How does an antibody grip a surface where loops of small residues expose their backbone, charged side chains stand among them, and a neighbouring helix presents leucines? Polar groups need partners to repay the water they lose, while nonpolar groups need a close fit. That is the problem posed by this site on a bacterial ferredoxin.

Target: MATHFVTLITPEGETRLECSEDLSILDTASAHGLALPAVCRGGACSACVAKQVAGEAPDQSEQSYLSDEEVEAGYVLLCVAYARGECSFETHKTAEYLEQLAAKEV

Starting antibody Fv: VH: EVQLQQSGAELVKPGASVKLSCTSSGFSLLLYTLQWVKQRPEEGLEWIGRINPHIGEAKYDPKFQGKATITVDTSSNTAYLQLNSLTSEDTALYYCTRLDDTEYELYEYWGQGTLVTVSA VL: DIQMTQSPASLSASVGETVTITCRASGNISGSLSWFQQKQGKSPQLLVYSADTLADGVPSRFSGSGSGTQYSLKINSLQPEDFGTYYCQHLNSRPTTFGGGTKLEIK

The two are predicted to dock like this:
Amino acid sequence: MATHFVTLITPEGETRLECSEDLSILDTASAHGLALPAVCRGGACSACVAKQVAGEAPDQSEQSYLSDEEVEAGYVLLCVAYARGECSFETHKTAEYLEQLAAKEV
Amino acid sequence: EVQLQQSGAELVKPGASVKLSCTSSGFSLLLYTLQWVKQRPEEGLEWIGRINPHIGEAKYDPKFQGKATITVDTSSNTAYLQLNSLTSEDTALYYCTRLDDTEYELYEYWGQGTLVTVSA
Amino acid sequence: DIQMTQSPASLSASVGETVTITCRASGNISGSLSWFQQKQGKSPQLLVYSADTLADGVPSRFSGSGSGTQYSLKINSLQPEDFGTYYCQHLNSRPTTFGGGTKLEIK
């Protein structure tokens, strides 16, 4: 099973995990004792949103909340994101995401 | 407090179309996913589809492709479900629901339901 | 598509008893599972989300558990107001399917 190193930059610090391509980044974090925000766990809300800061874009084809432009800008829903190469994310980005969304609607 | 108010009961003939409405009071629809669910008498719940109002694109269960169209008018905080080519299989109670995540808690609001009766 | 198999389809129990309702998914849903209660003539109400998190205002006698493909809703010390129909729903992928429901009747 292919694995990739994923770095998660949380408000508590930085953690580097080895993620299987078959397990979401959120589930991998949970399996390693790292509690990340999640509510719906199905890509339908913003609770698990992160911002990619480096590396290969993950597969998040099941997400249904972010626009194409937001995905291109680096937003990722970790609950349905699967690593496809080495990558890094800033987690806990719900407030930032919702602020930028509200600003676009002005 | 979010409240979802649905349009009134419909009595329609086979082959016709109907458009149901769901109006949200309180918070704007723009930030939250809205869904439609079907419940036939004495049967369970079936997911029809969802729309995220800020992207405007709806996603459907494949068995409702072509049957259902979900749209939203963000200026009136109203979502719509249009059902086409009605048959007796479409006689059901139709609910709208809204998924709100606030401070990492999930709130799921349900409308009161709209009964659609398809009768010759 | 992920299918949800909910059991039992109906259940009779006395006030004060503890009951368990189960849902099995045809594939891993990674804890993306909600439980709903629907009383006759009413809209469904969310009880549990994320498999094990109680929704706001839900009594602590309700609890959810499970992971992977198998999930349960437990109701401790049944009360008269607990009768109705219970549904599970996964939100892991589209379509987000419901279980077939469990009708809980209190003797």

Computation supplies every structure here and every verdict on whether binding rises, falls or holds; nothing is measured. HC and LC mark the antibody's heavy and light chains, each numbered sequentially, and residues without a chain label belong to the target. Each mutant is built on and compared with the incumbent, the best design so far.

## HC position 30

Is HC L30Y predicted to be affinity-enhancing, affinity-reducing or affinity-neutral?

Affinity-enhancing. In CDR-H1, the leucine rests against E105 alone. Tyrosine keeps that contact and also reaches L101, so its broad ring probably covers more of the target helix's nonpolar surface. This mutant becomes the incumbent.

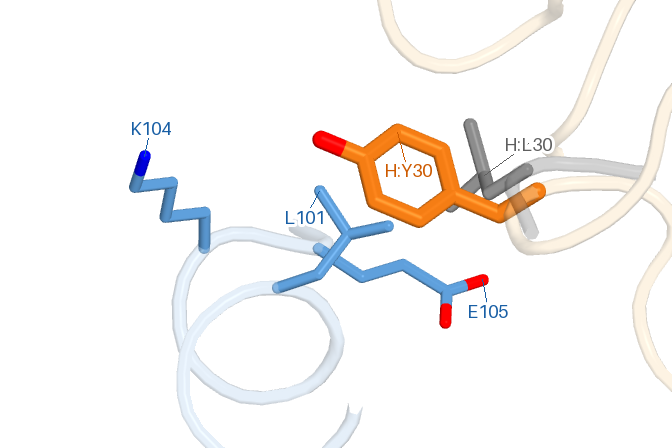
HC L30Y beside L101, K104 and E105, with the old side chain gray, the new one orange and target residues blue. These views use one predicted model apiece and draw its polar contacts as dashes; a bond that most other predictions lack is treated as absent in the text.

## HC position 54

Does HC H54F leave predicted binding unchanged?

No, it goes down. This CDR-H2 histidine hydrogen-bonds to the Y65 backbone and lies against Y65 and L101. Phenylalanine lacks the ring nitrogens needed for that bond, a plausible cause, though the mutant yields no reliable structure to check. The histidine stays.

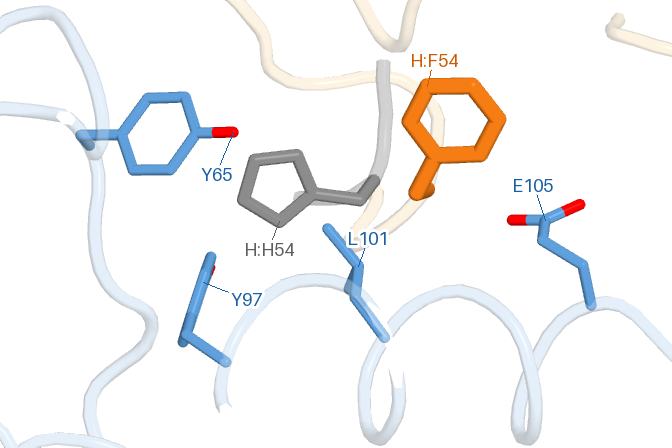
HC H54F with Y65, Y97, L101 and E105.

## HC position 108

Might HC E108D make this antibody a weaker binder in the model?

Not weaker; stronger, in fact. Neither acid touches the target consistently from this CDR-H3 position. Elsewhere, LC S93 gains hydrogen bonds to the G42 and E62 backbones, while HC D101 loses its bond to the S46 backbone and HC Y104 leaves A47 and T94. Any benefit seems indirect, and the contacts do not explain it. The mutation is kept.

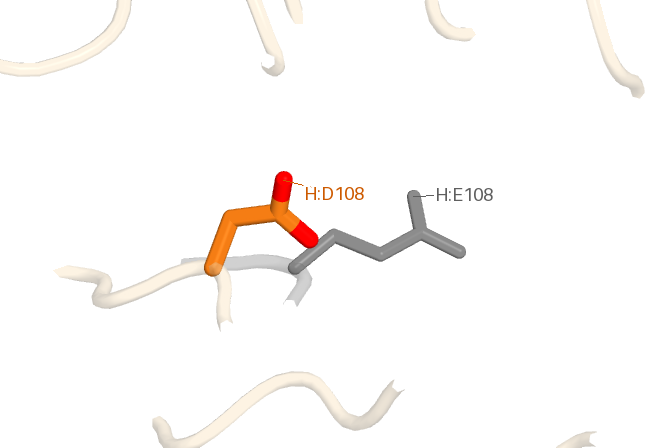
HC E108D, with no target residue near enough to draw.

## HC position 100

Suppose HC D100N were present. Would the antibody be predicted to bind more poorly?

No, about as well as before. The CDR-H3 aspartate has no stable target contact, and asparagine only grazes V39. HC H54 gains a hydrogen bond to Y97 while HC L106 loses V39. The charge here appears to matter little, and the incumbent stands.

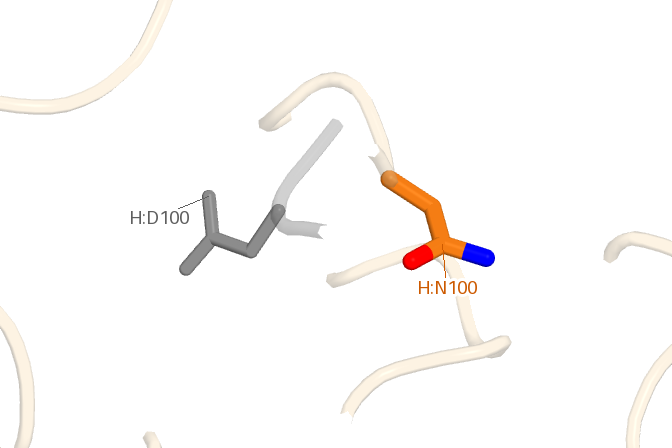
HC D100N, with no target residue within drawing range.

## LC position 31

Should you expect LC G31N to leave binding intact or change it?

The prediction leaves it intact. Glycine in CDR-L1 only brushes R41, whereas asparagine settles against it. An added contact need not add affinity, perhaps because an exposed arginine is already well served by water. The mutation is not kept.

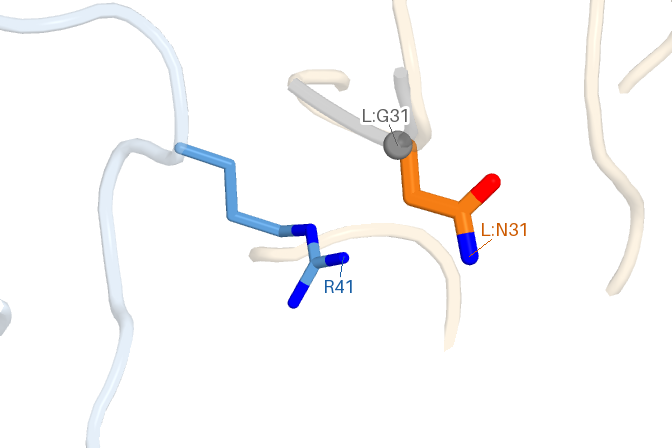
LC G31N next to R41.

## HC 106 and LC 50

How would you categorise the predicted effect of HC L106M with LC S50D?

Affinity-reducing. Methionine in CDR-H3 contacts V39 as leucine did. In CDR-L2, a serine that skims A38, V39 and R41 becomes an aspartate forming a salt bridge with R41. HC R50 and HC K59 gain contacts with A44 and S64 respectively, but LC Y49 loses V39 and LC S93 loses its bonds to the G42 and E62 backbones. Those losses may outweigh the gains, though neither mutation can be blamed individually. Both are set aside.

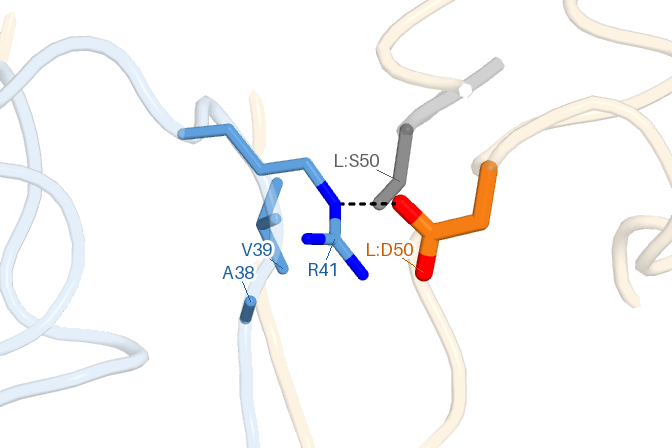
LC S50D with A38, V39 and R41.

## HC 28, 100 and 101

Do HC S28T, D100N and D101N together leave computed binding unchanged?

No, it goes up. In CDR-H1, HC T28 gives up the serine's hydrogen bond to E105, and in CDR-H3, HC N100 only grazes V39 and C45. HC D101 bonded to S46; the asparagine uses its own backbone to bond with S46 and the A47 backbone. HC T102 gains T94 as HC L106 loses V39.

A neutral amide may be easier than a carboxylate to bury against this loop. HC D100N alone was neutral, which points toward the other mutations without isolating either. All three enter the incumbent.

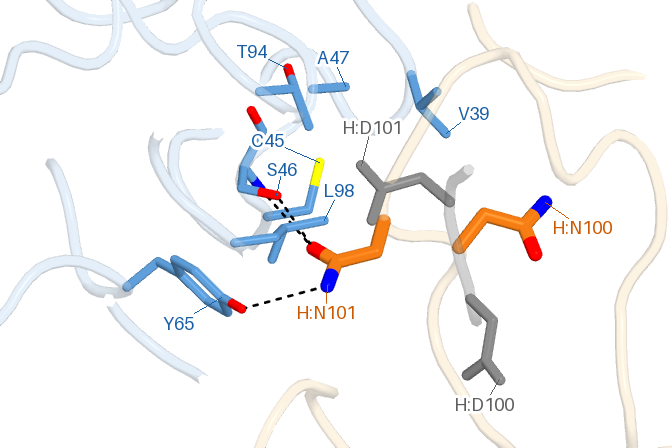
HC D101N and D100N with V39, C45, S46, A47, Y65, T94 and L98.

## LC position 50

Could you say whether LC S50L makes for a weaker predicted binder?

Yes, a weaker one. In the current incumbent, the serine hydrogen-bonds to the V39 backbone. Leucine replaces that bond with packing against V39 and R41, and HC R50 gains A44. A greasy side chain seems a poor match for exposed backbone beside a positive charge. The serine remains.

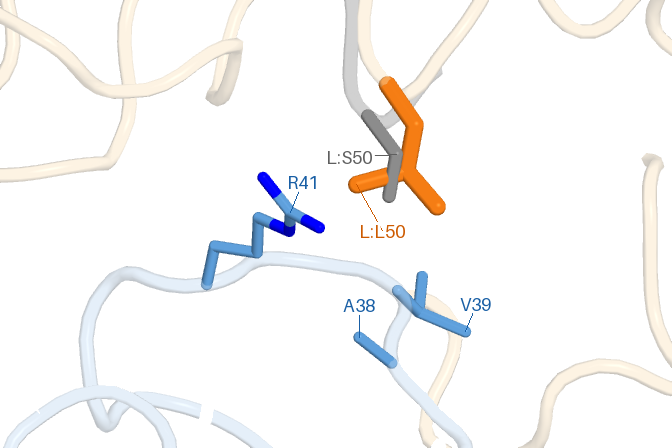
LC S50L near A38, V39 and R41.

## HC 101 with LC 50 and 94

Suppose HC N101S, LC S50W and LC R94H were present. Would modelled binding be poorer?

Yes, far poorer. The original residues bond to S46 and A47, to the V39 backbone, and, from CDR-L3, to E62 through a salt bridge. Serine is shorter than asparagine, tryptophan is bulky, and histidine is mostly uncharged, so each could do harm. With no dependable structure for the mutant, the cause stays unresolved. None is kept.

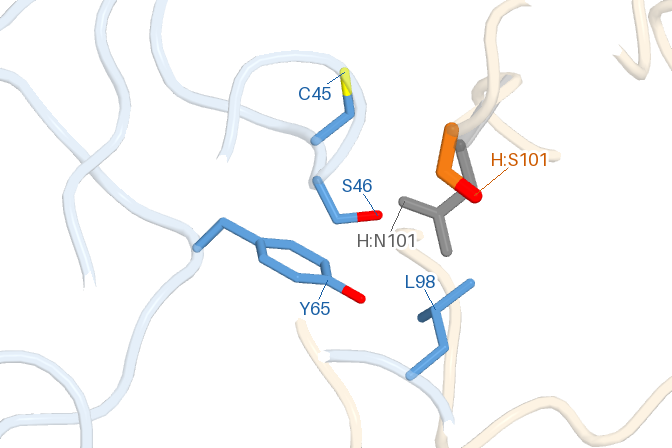
HC N101S with C45, S46, Y65 and L98.

## HC 30, 52 and 101

Should you expect HC Y30I, N52P and N101D to preserve binding or change it?

Change it, much for the worse by prediction. HC I30 keeps E105 but loses L101. In CDR-H2, HC P52 gives up the asparagine's bond to the S64 backbone and its packing on Y65, only skimming S64. HC D101 retains the A47 backbone bond and touches C45, but no longer bonds to S46. HC E103 also leaves P37, while HC H54 gains Y97. With so much altered, no single culprit emerges, and the incumbent holds.

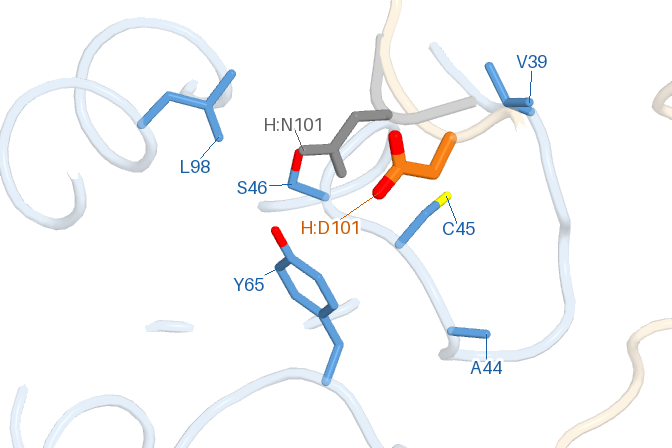
HC N101D among V39, A44, C45, S46, Y65 and L98.

## HC 30 and 31 with LC 32

Are HC Y30W, HC L31Y and LC S32T together predicted to enhance affinity, reduce it or be neutral?

They reduce it. HC W30 adds contact with K104 and a hydrogen bond to the L101 backbone. HC Y31 keeps the leucine's contacts with Y65, L101 and A102. In CDR-L1, LC T32 still touches R41 but loses the serine's bond to the C40 backbone. That loss, or crowding by adjacent large rings, may offset the extra contact. The set is dropped.

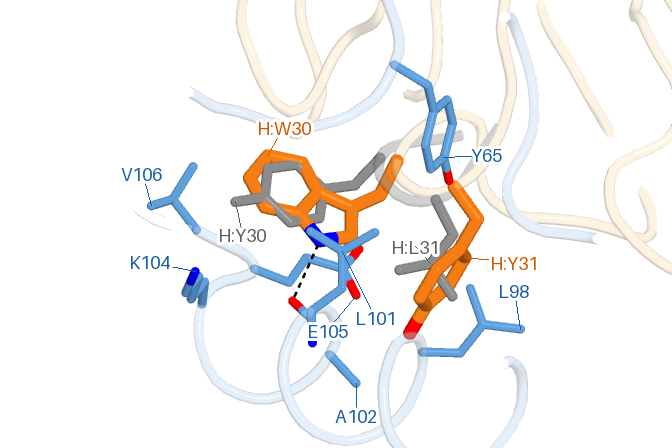
HC L31Y and Y30W with Y65, L98, L101, A102, K104 and E105.

## HC position 52

Does HC N52P by itself leave predicted binding unchanged?

No, it goes up. Proline gives up the bond to the S64 backbone, but this time stays against Y65. LC S30 gains a hydrogen bond to D27, while HC T33 loses its bond to the A44 backbone. Proline may stiffen CDR-H2 in a useful shape. The earlier decline therefore probably arose from HC Y30I, HC N101D or the combination. The proline joins the incumbent.

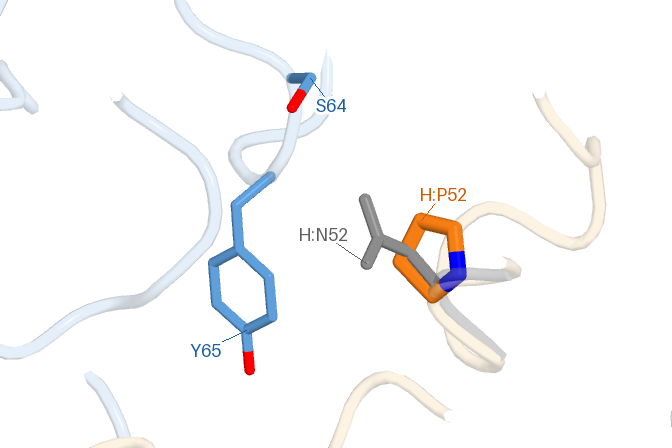
HC N52P beside S64 and Y65.

## HC 31 and LC 30

Might HC L31Q with LC S30A weaken binding in the model?

Yes, it is weaker. Glutamine keeps Y65 and L101, loses A102, and both touches L98 and bonds to its backbone. In CDR-L1, alanine loses the serine's hydrogen bonds to D27 and R41. HC T33 regains its bond to A44. A polar amide may suit the helix's nonpolar face less well than leucine, but the pair does not separate that from the serine's loss. Neither is kept.

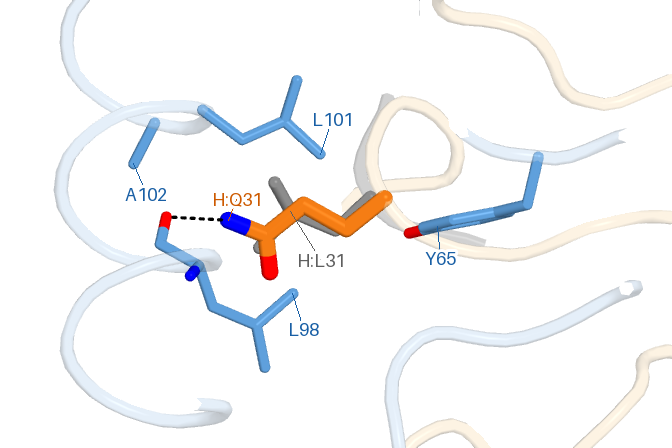
HC L31Q with Y65, L98, L101 and A102.

## HC 31 and 101

Suppose HC L31A and N101D were present. Would predicted binding suffer?

Yes, severely. The leucine packs against L101 and A102, which alanine is probably too short to cover. The asparagine belongs to a hydrogen-bond network with S46, A47 and Y65, and aspartate's side chain cannot act as a donor. Both explanations are tentative, since no trustworthy structure emerges. The incumbent is unchanged.

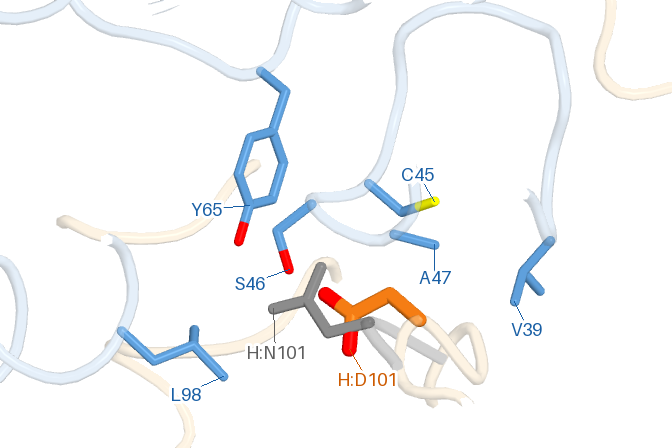
HC N101D with V39, C45, S46, A47, Y65 and L98.

## LC position 49

Should you expect LC Y49H to leave binding intact or alter it?

Leave it intact, the model says. At this framework position, both tyrosine and histidine lie against V39, so either ring appears sufficient. The tyrosine stays.

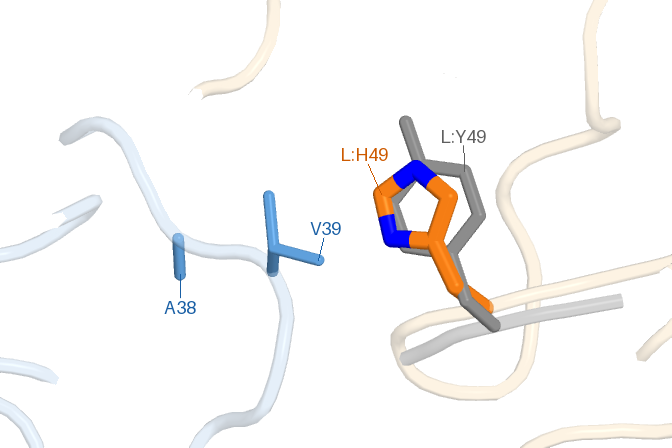
LC Y49H near A38 and V39.

## LC 30 and 50

Where does LC S30P with S50D fall in predicted affinity: enhancing, reducing or neutral?

Enhancing. LC P30 loses the serine's bonds to D27 and R41, and LC D50 trades the V39 backbone bond for a salt bridge with R41. HC T33 regains A44, HC I55 gains Y65 and HC K59 gains S64. Bonds from HC N101 to Y65, HC E103 to A38 and LC S32 to C40 disappear.

Charge pairing and a stiffer CDR-L1 may both help. The same salt bridge appeared in the poorer mutant with HC L106M, however, so it guarantees nothing alone. Both mutations are kept.

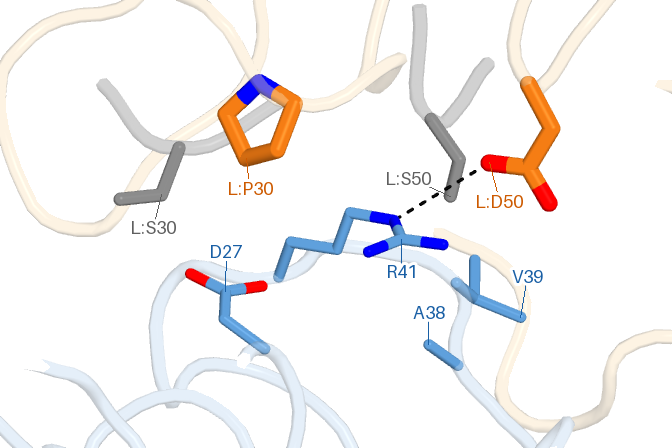
LC S50D and S30P with D27, A38, V39 and R41.

## What the target asks of a binder

This last incumbent is the best design overall, with a confidently modelled interface and far better predicted binding than the start. It carries HC S28T, L30Y, N52P, D100N, D101N and E108D, plus LC S30P and S50D.

Final sequence: VH: EVQLQQSGAELVKPGASVKLSCTSSGFTLYLYTLQWVKQRPEEGLEWIGRIPPHIGEAKYDPKFQGKATITVDTSSNTAYLQLNSLTSEDTALYYCTRLNNTEYELYDYWGQGTLVTVSA VL: DIQMTQSPASLSASVGETVTITCRASGNIPGSLSWFQQKQGKSPQLLVYDADTLADGVPSRFSGSGSGTQYSLKINSLQPEDFGTYYCQHLNSRPTTFGGGTKLEIK

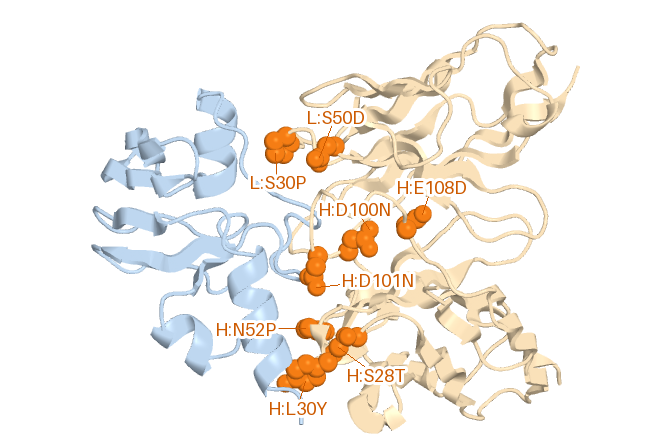
The final complex, with the target pale blue, the antibody pale orange and mutated side chains as orange spheres.

Along the helix, the predictions favor tyrosine at HC 30 spanning L101 and E105, and leucine at HC 31 against L101 and A102. Around Y65, they favor proline at HC 52 and a ring able to hydrogen-bond, histidine, at HC 54.

At the cysteine-rich loop, they favor neutral asparagine at HC 101 bonding to S46 and A47, with HC L99 covering C40, A44 and C45. The best design also pairs opposite charges, LC D50 with R41 and LC R94 with E62, although neither pairing is tested alone. Away from the contacts, aspartate is preferred to glutamate at HC 108 for reasons that remain unclear.

The clearest substitutions to avoid are phenylalanine at HC 54 and leucine at LC 50, each trading a hydrogen bond for a nonpolar side chain. Replacing HC L31 or HC N101 also looks risky, on evidence from combined mutations only.